# Side-chain replacements in a minibinder for a PTS glucose IIA component

The target is the IIA component of a glucose-subfamily PTS system from Eubacteriaceae.

Target sequence: MTAQTNRMFKKILKRKDFFSPMEGELMRIDQVEDEVFSTRSMGDGFAIDFNGVDVKAPTDGEVIMAFPTGHAIGIKNDNMEYLIHIGMDTVELEGEGFELCVAQGDRIKQGDVIVKVDKEKILEKGKSLKSPIVFLTGEKIEVLSVGRYVKCMEKNIIKIK

Starting minibinder sequence: DEIAERLRSMLRATPARRWEHILLIFLRLLEAQTVLDIFREIVRENEGDEGKRRIREMLLRFLEEYVRQQ

Predicted structure:
Amino acid sequence: MTAQTNRMFKKILKRKDFFSPMEGELMRIDQVEDEVFSTRSMGDGFAIDFNGVDVKAPTDGEVIMAFPTGHAIGIKNDNMEYLIHIGMDTVELEGEGFELCVAQGDRIKQGDVIVKVDKEKILEKGKSLKSPIVFLTGEKIEVLSVGRYVKCMEKNIIKIK
Amino acid sequence: DEIAERLRSMLRATPARRWEHILLIFLRLLEAQTVLDIFREIVRENEGDEGKRRIREMLLRFLEEYVRQQ
Repeated sequence: MTAQTNRMFKKILKRKDFFSPMEGELMRIDQVEDEVFSTRSMGDGFAIDFNGVDVKAPTDGEVIMAFPTGHAIGIKNDNMEYLIHIGMDTVELEGEGFELCVAQGDRIKQGDVIVKVDKEKILEKGKSLKSPIVFLTGEKIEVLSVGRYVKCMEKNIIKIK
Repeated sequence: DEIAERLRSMLRATPARRWEHILLIFLRLLEAQTVLDIFREIVRENEGDEGKRRIREMLLRFLEEYVRQQ
């Protein structure tokens, strides 16, 4: 097995699907109210109207950004870098309603809990739970059934082009 | 230089609750230390806004940790 053939085989074997980090209603990125996300100023992506408790790692990777408030997490792997932003304007909650389970620099595996969310607290404070997931490295995203309710870690939610 | 001046301008024109997005965008365009130095300048300019102190302090902690790990 040559090194070049081995690299090709590794590339195929390292292709893991992007699983839903959240339970909720699947949305296009242009359906969120915040223009920073909906105009793709941070990149293409999708959104979930969050209705769960756990936010889980959609891929293997490394945590490259973790706001101390727990409302936004950046992850990278060999193929992509992406940001999970939980809710709209949730930085204003100053960590209330979020339990950050990871730190910047942590290596994580698909399915690891990265944040626990008290959605009732967030709603009580008048914040939207629509949660953008944006891809920072130039990926184009097709949502594979807008409006579908997905479980956390559900497969086949998006196509990454 | 021009990208750095754009960062200053955007932060000055934008409420603190929105600064997280601006900082994340510019961390892709500038050296992390440059973003931190500019943000420290903006924080000093905004010390009188007591209502947003915690957001400013949280963002500063985030940037300082990000730079430390670079």

Every structure here is predicted, and every effect on binding is read from the scores of those models, not measured.

## E20F/F62W

Problem: How does the binder fare with larger aromatics in helices 2 and 4?

Solution: E20F/F62W is predicted to be very harmful. In the parent sequence, E20 hydrogen-bonds to target H71 and H85, while F62 lies against target M65, A66 and F67. Phenylalanine cannot make those bonds, and tryptophan needs more room. Either could matter, but the mutant cannot be placed reliably on the target.

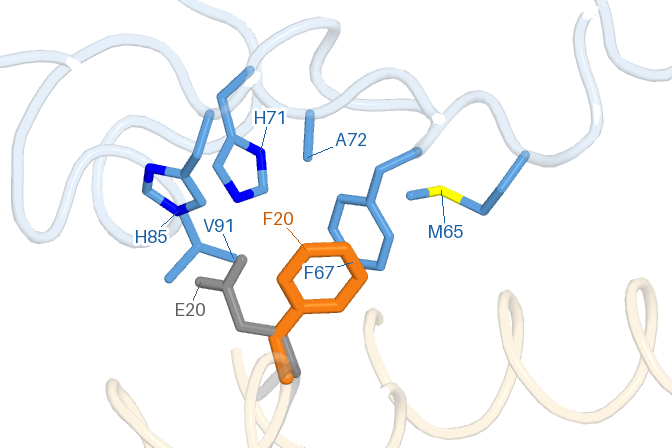
E20F near target F67, H71, H85 and V91, with the old side chain in gray, the new one in orange and target residues in blue. Throughout, dashed lines are the polar contacts of just the one model drawn; the description keeps to bonds found in a majority of the models.

## E20D/M58L/R61F

Problem: What happens with a shorter acid in helix 2 and two hydrophobic replacements in helix 4?

Solution: E20D/M58L/R61F is far inferior by the score. D20 keeps the hydrogen bond to target H71 but loses the one to H85, perhaps for lack of reach. L58 gives up methionine's contacts with target F67 and P68, and F61 touches P68 just as arginine does. New hydrogen bonds from binder H21 and R28 evidently do not compensate.

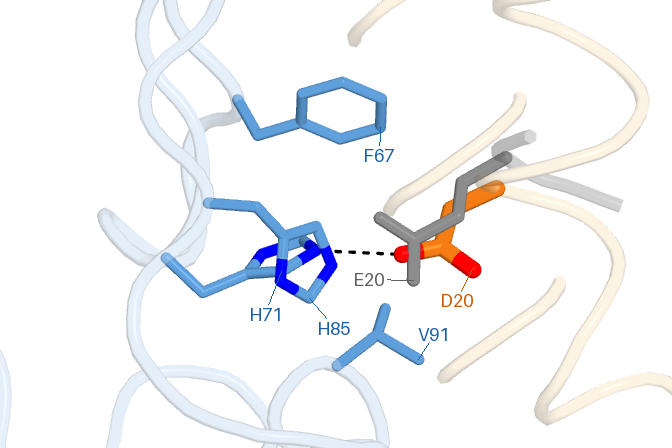
E20D with target F67, H71, H85 and V91.

## R18Q/R28Q/L59F

Problem: Can two helix 2 arginines become glutamines while a helix 4 leucine becomes aromatic?

Solution: The combination is predicted to be strongly harmful. R18 forms salt bridges with target D34 and D89, and R28 with target E81. The neutral glutamines lose all three and make little contact in return, which may outweigh F59 newly reaching target V91.

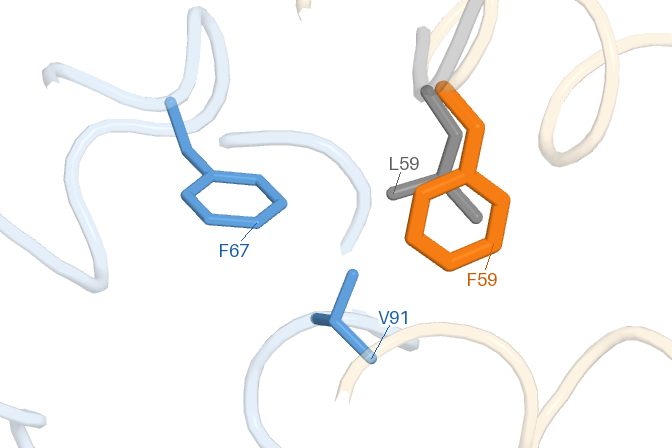
L59F beside target F67 and V91.

## R17K/L59V/E65F

Problem: What do two conservative replacements and an acid-to-aromatic swap do together?

Solution: By the score, R17K/L59V/E65F is much inferior. In the parent, R17 rests on target E92, L59 on target F67 and E65 on target Q104. The mutant yields no trustworthy complex, so contacts cannot tell us which replacement matters.

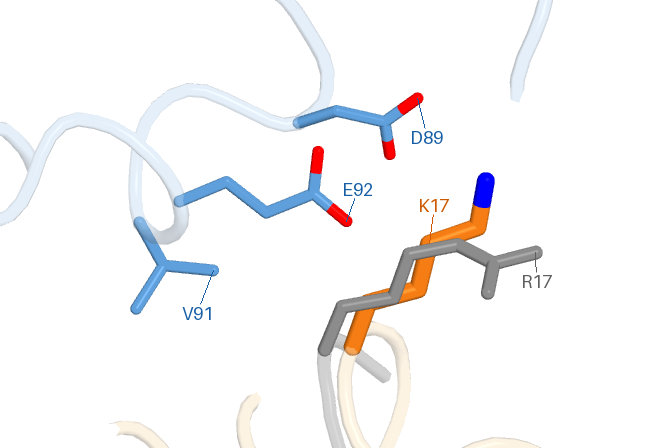
R17K with target D89, V91 and E92.

## R28I/G51A/F62Y

Problem: How does isoleucine in helix 2 work alongside a loop alanine and a helix 4 tyrosine?

Solution: R28I/G51A/F62Y is predicted to be helpful and becomes the parent sequence. Position 28 trades its salt bridge to target E81 for packing against target I64, M65, G74, L83 and L136, a nonpolar patch well suited to isoleucine. Y62 keeps target F67, leaves M65 and A66, and reaches T69 and E94, hydrogen-bonding to the latter. Position 51 has no lasting contact before or after.

The binder also shifts, bringing its R6 and M10 onto target M42. No single replacement can claim the gain.

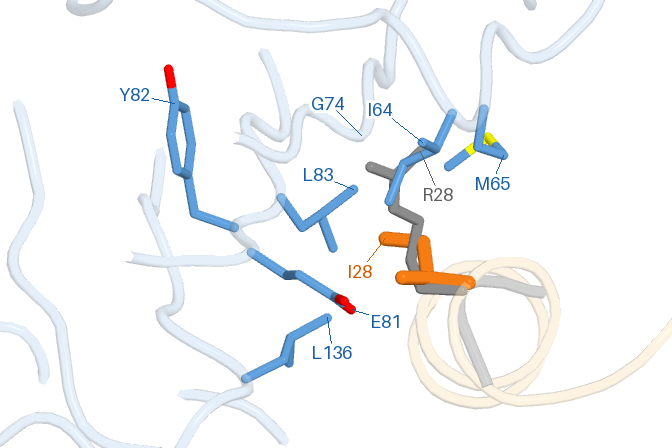
R28I with target I64, M65, G74, E81, L83 and L136, with the old binder overlaid on the new pose.

## R17K/R61L

Problem: What follows from replacing one arginine in helix 2 and another in helix 4?

Solution: R17K/R61L is predicted to be harmless but brings no gain, so the parent stays. Either arginine or lysine at position 17 only grazes target D89. L61 drops the salt bridge that R61 now makes with target E94, suggesting that this pairing is dispensable.

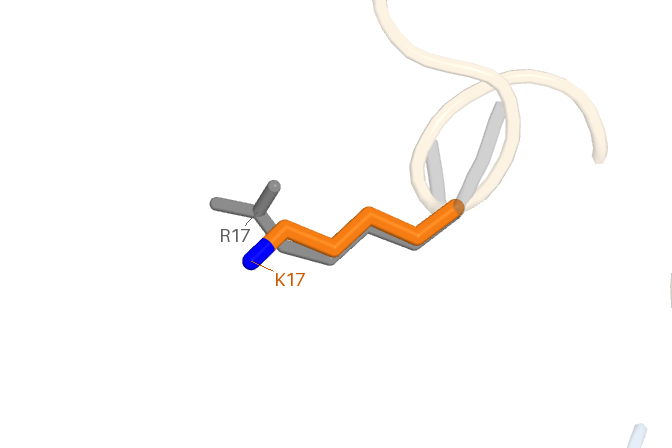
R17K, with no target residue near enough to draw.

## L24T/I28Y

Problem: Does helix 2 accept hydroxyl-bearing side chains one turn apart?

Solution: L24T/I28Y is far inferior by the score. L24 contacts target M65, F67 and A72, whereas T24 retains only F67. Y28 hydrogen-bonds to target E81 but loses isoleucine's contacts with M65, G74 and L83. The new bond seems poor payment for so much nonpolar packing.

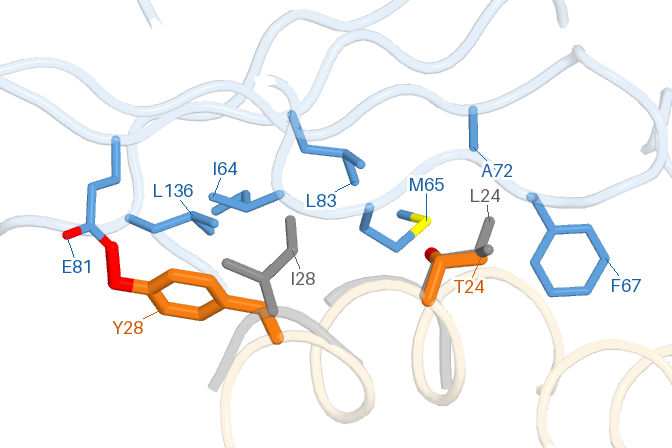
I28Y and L24T with target I64, M65, F67, A72, E81, L83 and L136.

## L24V/Y66I

Problem: What is the effect of smaller, branched hydrophobic residues in helices 2 and 4?

Solution: L24V/Y66I is superior by the score, and both replacements join the parent sequence. V24 keeps target M65, F67 and A72 and adds L83, so the smaller side chain may let the helix nestle into the patch. I66 stays on target F67 and P68 but gives up tyrosine's contact with M65 and hydrogen bond to Q104. Binder Y62 also gains target P68. Which replacement drives the improvement is unresolved.

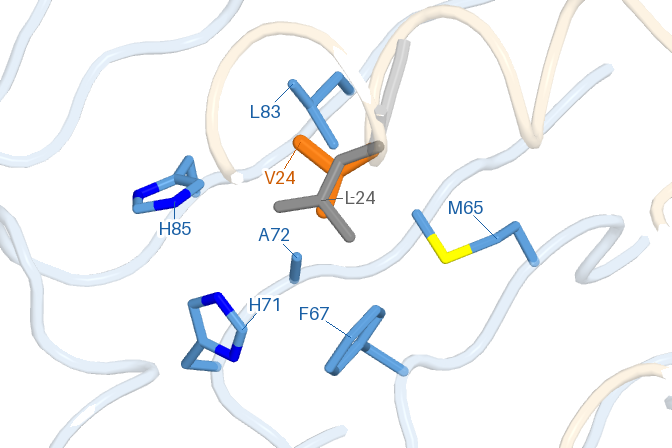
L24V among target M65, F67, H71, A72, L83 and H85.

## R18L/Y62R

Problem: What if helix 2 gives up an arginine and helix 4 gains one?

Solution: R18L/Y62R is predicted to be harmful. L18 exchanges a salt bridge with target D34 for contact with V36. R62 still lies along target F67, P68 and T69, but loses tyrosine's hydrogen bond to E94 and forms no salt bridge instead. Either polar loss could explain the decline.

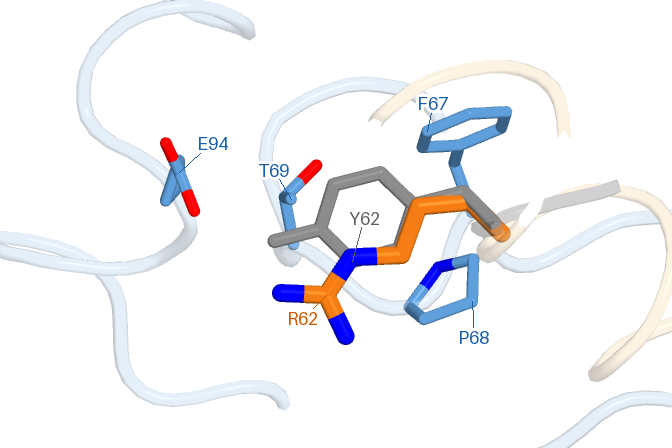
Y62R with target F67, P68, T69 and E94.

## R17N/E20L/V24T

Problem: How does helix 2 respond when its polar and nonpolar residues are rearranged?

Solution: R17N/E20L/V24T is predicted to be very harmful, and no dependable binding mode emerges. R17 has little contact to lose. However, leucine cannot reproduce E20's bonds to target H71 and H85, and threonine brings a hydroxyl to the position facing target M65, F67, A72 and L83. Both are plausible causes.

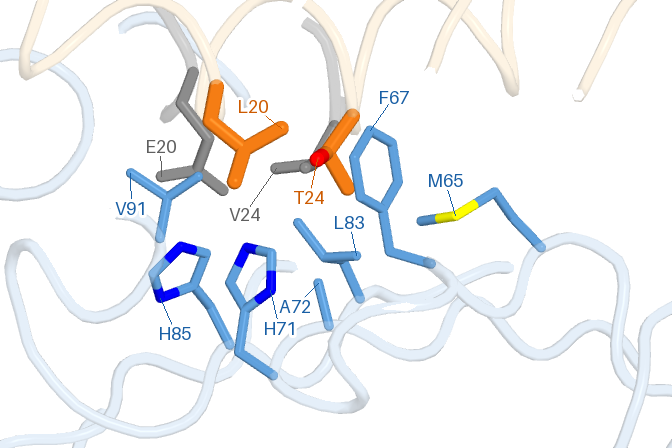
V24T and E20L with target M65, F67, H71, A72, L83, H85 and V91.

## E20R/I28V

Problem: What comes of a charge reversal and a shorter hydrophobic residue in helix 2?

Solution: By the score, this mutant is greatly inferior. R20 leaves target H71 and H85 for a salt bridge with E94. V28 keeps target M65 and L83 but loses I64, G74 and L136, and binder V24 loses packing too. Both the polar and nonpolar anchors appear to loosen.

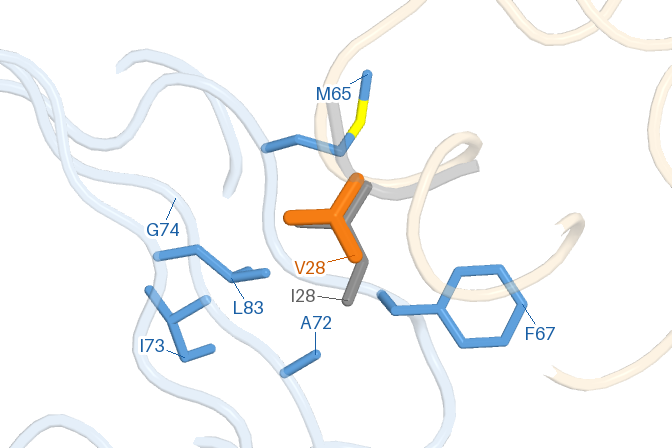
I28V with target M65, F67, A72, I73, G74 and L83, with the old binder overlaid on the new pose.

## E20T/M58D

Problem: Can helix 2 lose an acid while helix 4 acquires one?

Solution: E20T/M58D is inferior by the score. T20 touches target V91 but bonds to neither H71 nor H85. M58 lies against target V91, E92 and E94, whereas D58 puts a negative charge beside E94, probably a repulsive pairing. Binder R61 and Y62 also lose their bonds to that glutamate.

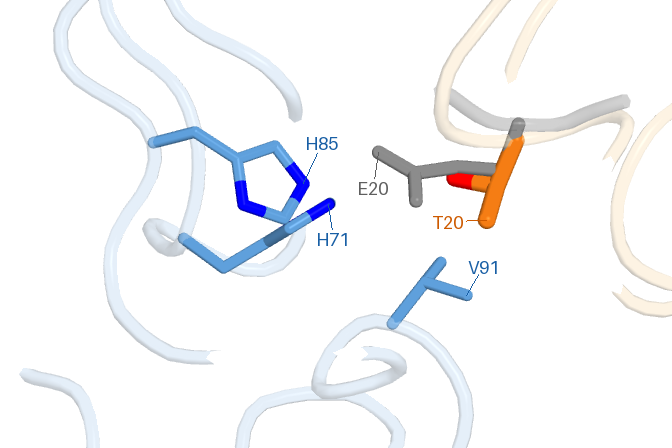
E20T with target H71, H85 and V91.

## R6L/E20M/H21Y

Problem: How do three less polar residues fare across helices 1 and 2?

Solution: R6L/E20M/H21Y is predicted to be strongly harmful. All three original side chains hydrogen-bond to the target: R6 to the S41 backbone, E20 to H71 and H85, and H21 to D34. H21 also fits against target V36, F37 and H85, where tyrosine might be too bulky. The mutant's placement is too uncertain to check these ideas.

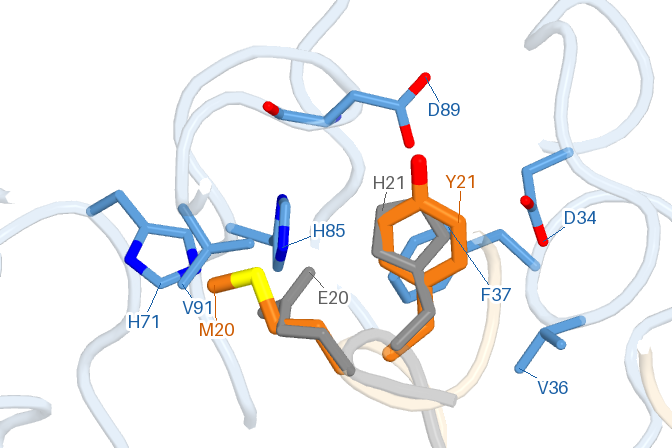
H21Y and E20M with target D34, V36, F37, H71, H85 and D89, with the mutant overlaid on the earlier design's pose.

## E20D/F26V

Problem: What happens when two helix 2 side chains shrink but keep their chemical character?

Solution: E20D/F26V is much inferior by the score. D20 keeps the charge and the bond to target H71 but misses H85. V26 scarcely reaches target M42, on which phenylalanine rests. Both positions may need their original reach.

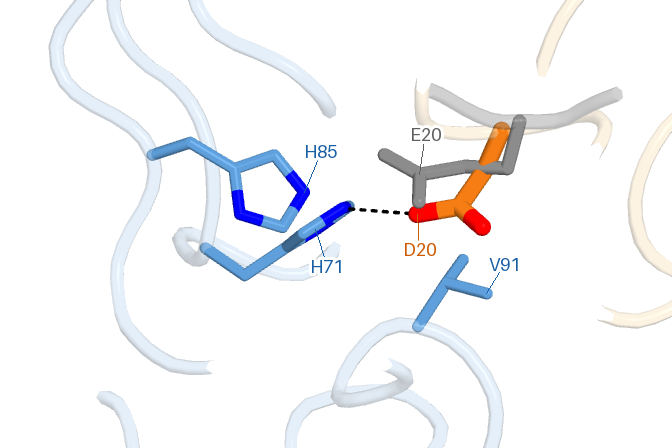
E20D beside target H71, H85 and V91.

## R18Q/Q70L

Problem: What do glutamine in helix 2 and leucine at the binder's C-terminus change?

Solution: R18Q/Q70L is predicted to be harmless, about level with the parent, and is not carried forward. Q18 replaces the salt bridge to target D34 with hydrogen bonds to D34 and E35, so a neutral polar group seems sufficient in this pose. L70 loses the hydrogen bond to target Q104 at little apparent cost.

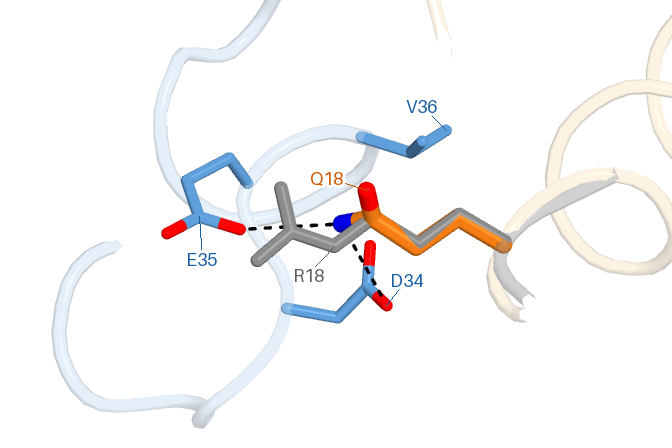
R18Q with target D34, E35 and V36.

## E20D/L27A/Y62W

Problem: How do two smaller residues in helix 2 combine with tryptophan in helix 4?

Solution: E20D/L27A/Y62W is predicted to be very harmful. Here D20 bonds to both target H71 and H85, so lost hydrogen bonds at this position cannot be the explanation. A27 gives up leucine's packing on target M65 and F67. W62 gains target M65 but loses T69 and the hydrogen bond to E94, while binder I28 slips off target G74 and L83. These losses may account for the drop.

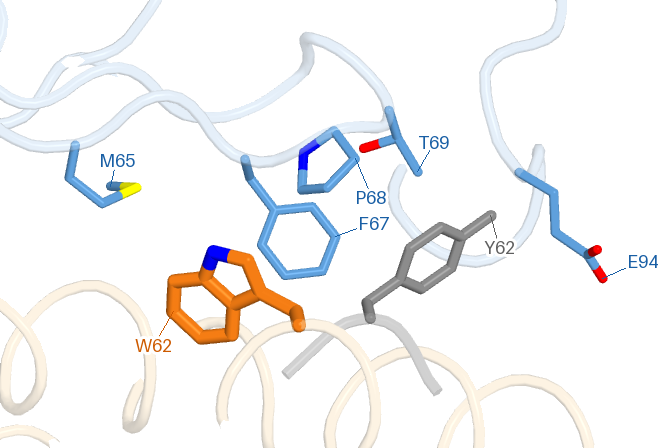
Y62W with target M65, F67, P68, T69 and E94.

## What this target wants from a binder

The best design carries L24V/R28I/G51A/F62Y/Y66I. It is far superior to the start by the score, and its interface is predicted with confidence.

Final sequence: DEIAERLRSMLRATPARRWEHILVIFLILLEAQTVLDIFREIVRENEGDEAKRRIREMLLRYLEEIVRQQ

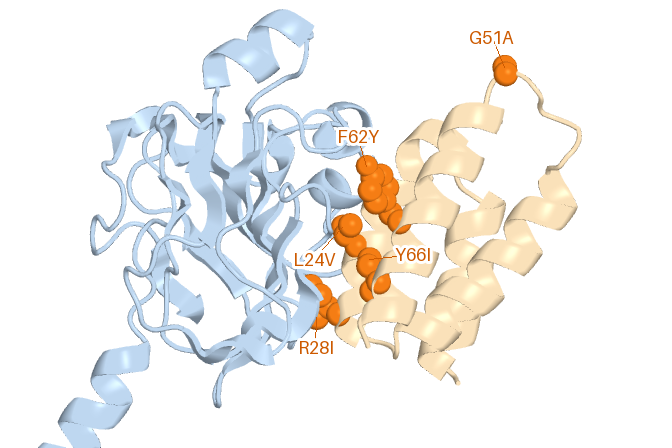
The final complex, with the target in pale blue, the binder in pale orange and side chains that differ from the start as orange spheres.

The predictions favor a nonpolar face on helix 2. Binder V24, L27 and I28 together cover target I64, M65, F67, A72, L83 and L136, while M10, I25 and F26 meet target M42. Beside them, the models favor glutamate at binder position 20, bonded to target H71 and H85, with H21 against target D34, V36 and F37. Every mutant replacing E20 is inferior, even with aspartate, although each carries other replacements too.

On helix 4, the favored arrangement has an uncharged M58 near target E92 and E94, Y62 lying on target F67 and bonding to E94, and I66 on target F67 and P68. Binder positions 17, 61 and 70 look more forgiving, and position 18 accepts arginine or glutamine in the later pose.

Remembering that these replacements all come in combinations, the predictions argue against hydroxyls at binder positions 24 and 28, smaller side chains at 26 to 28, an acid at 58, and tryptophan or arginine at 62.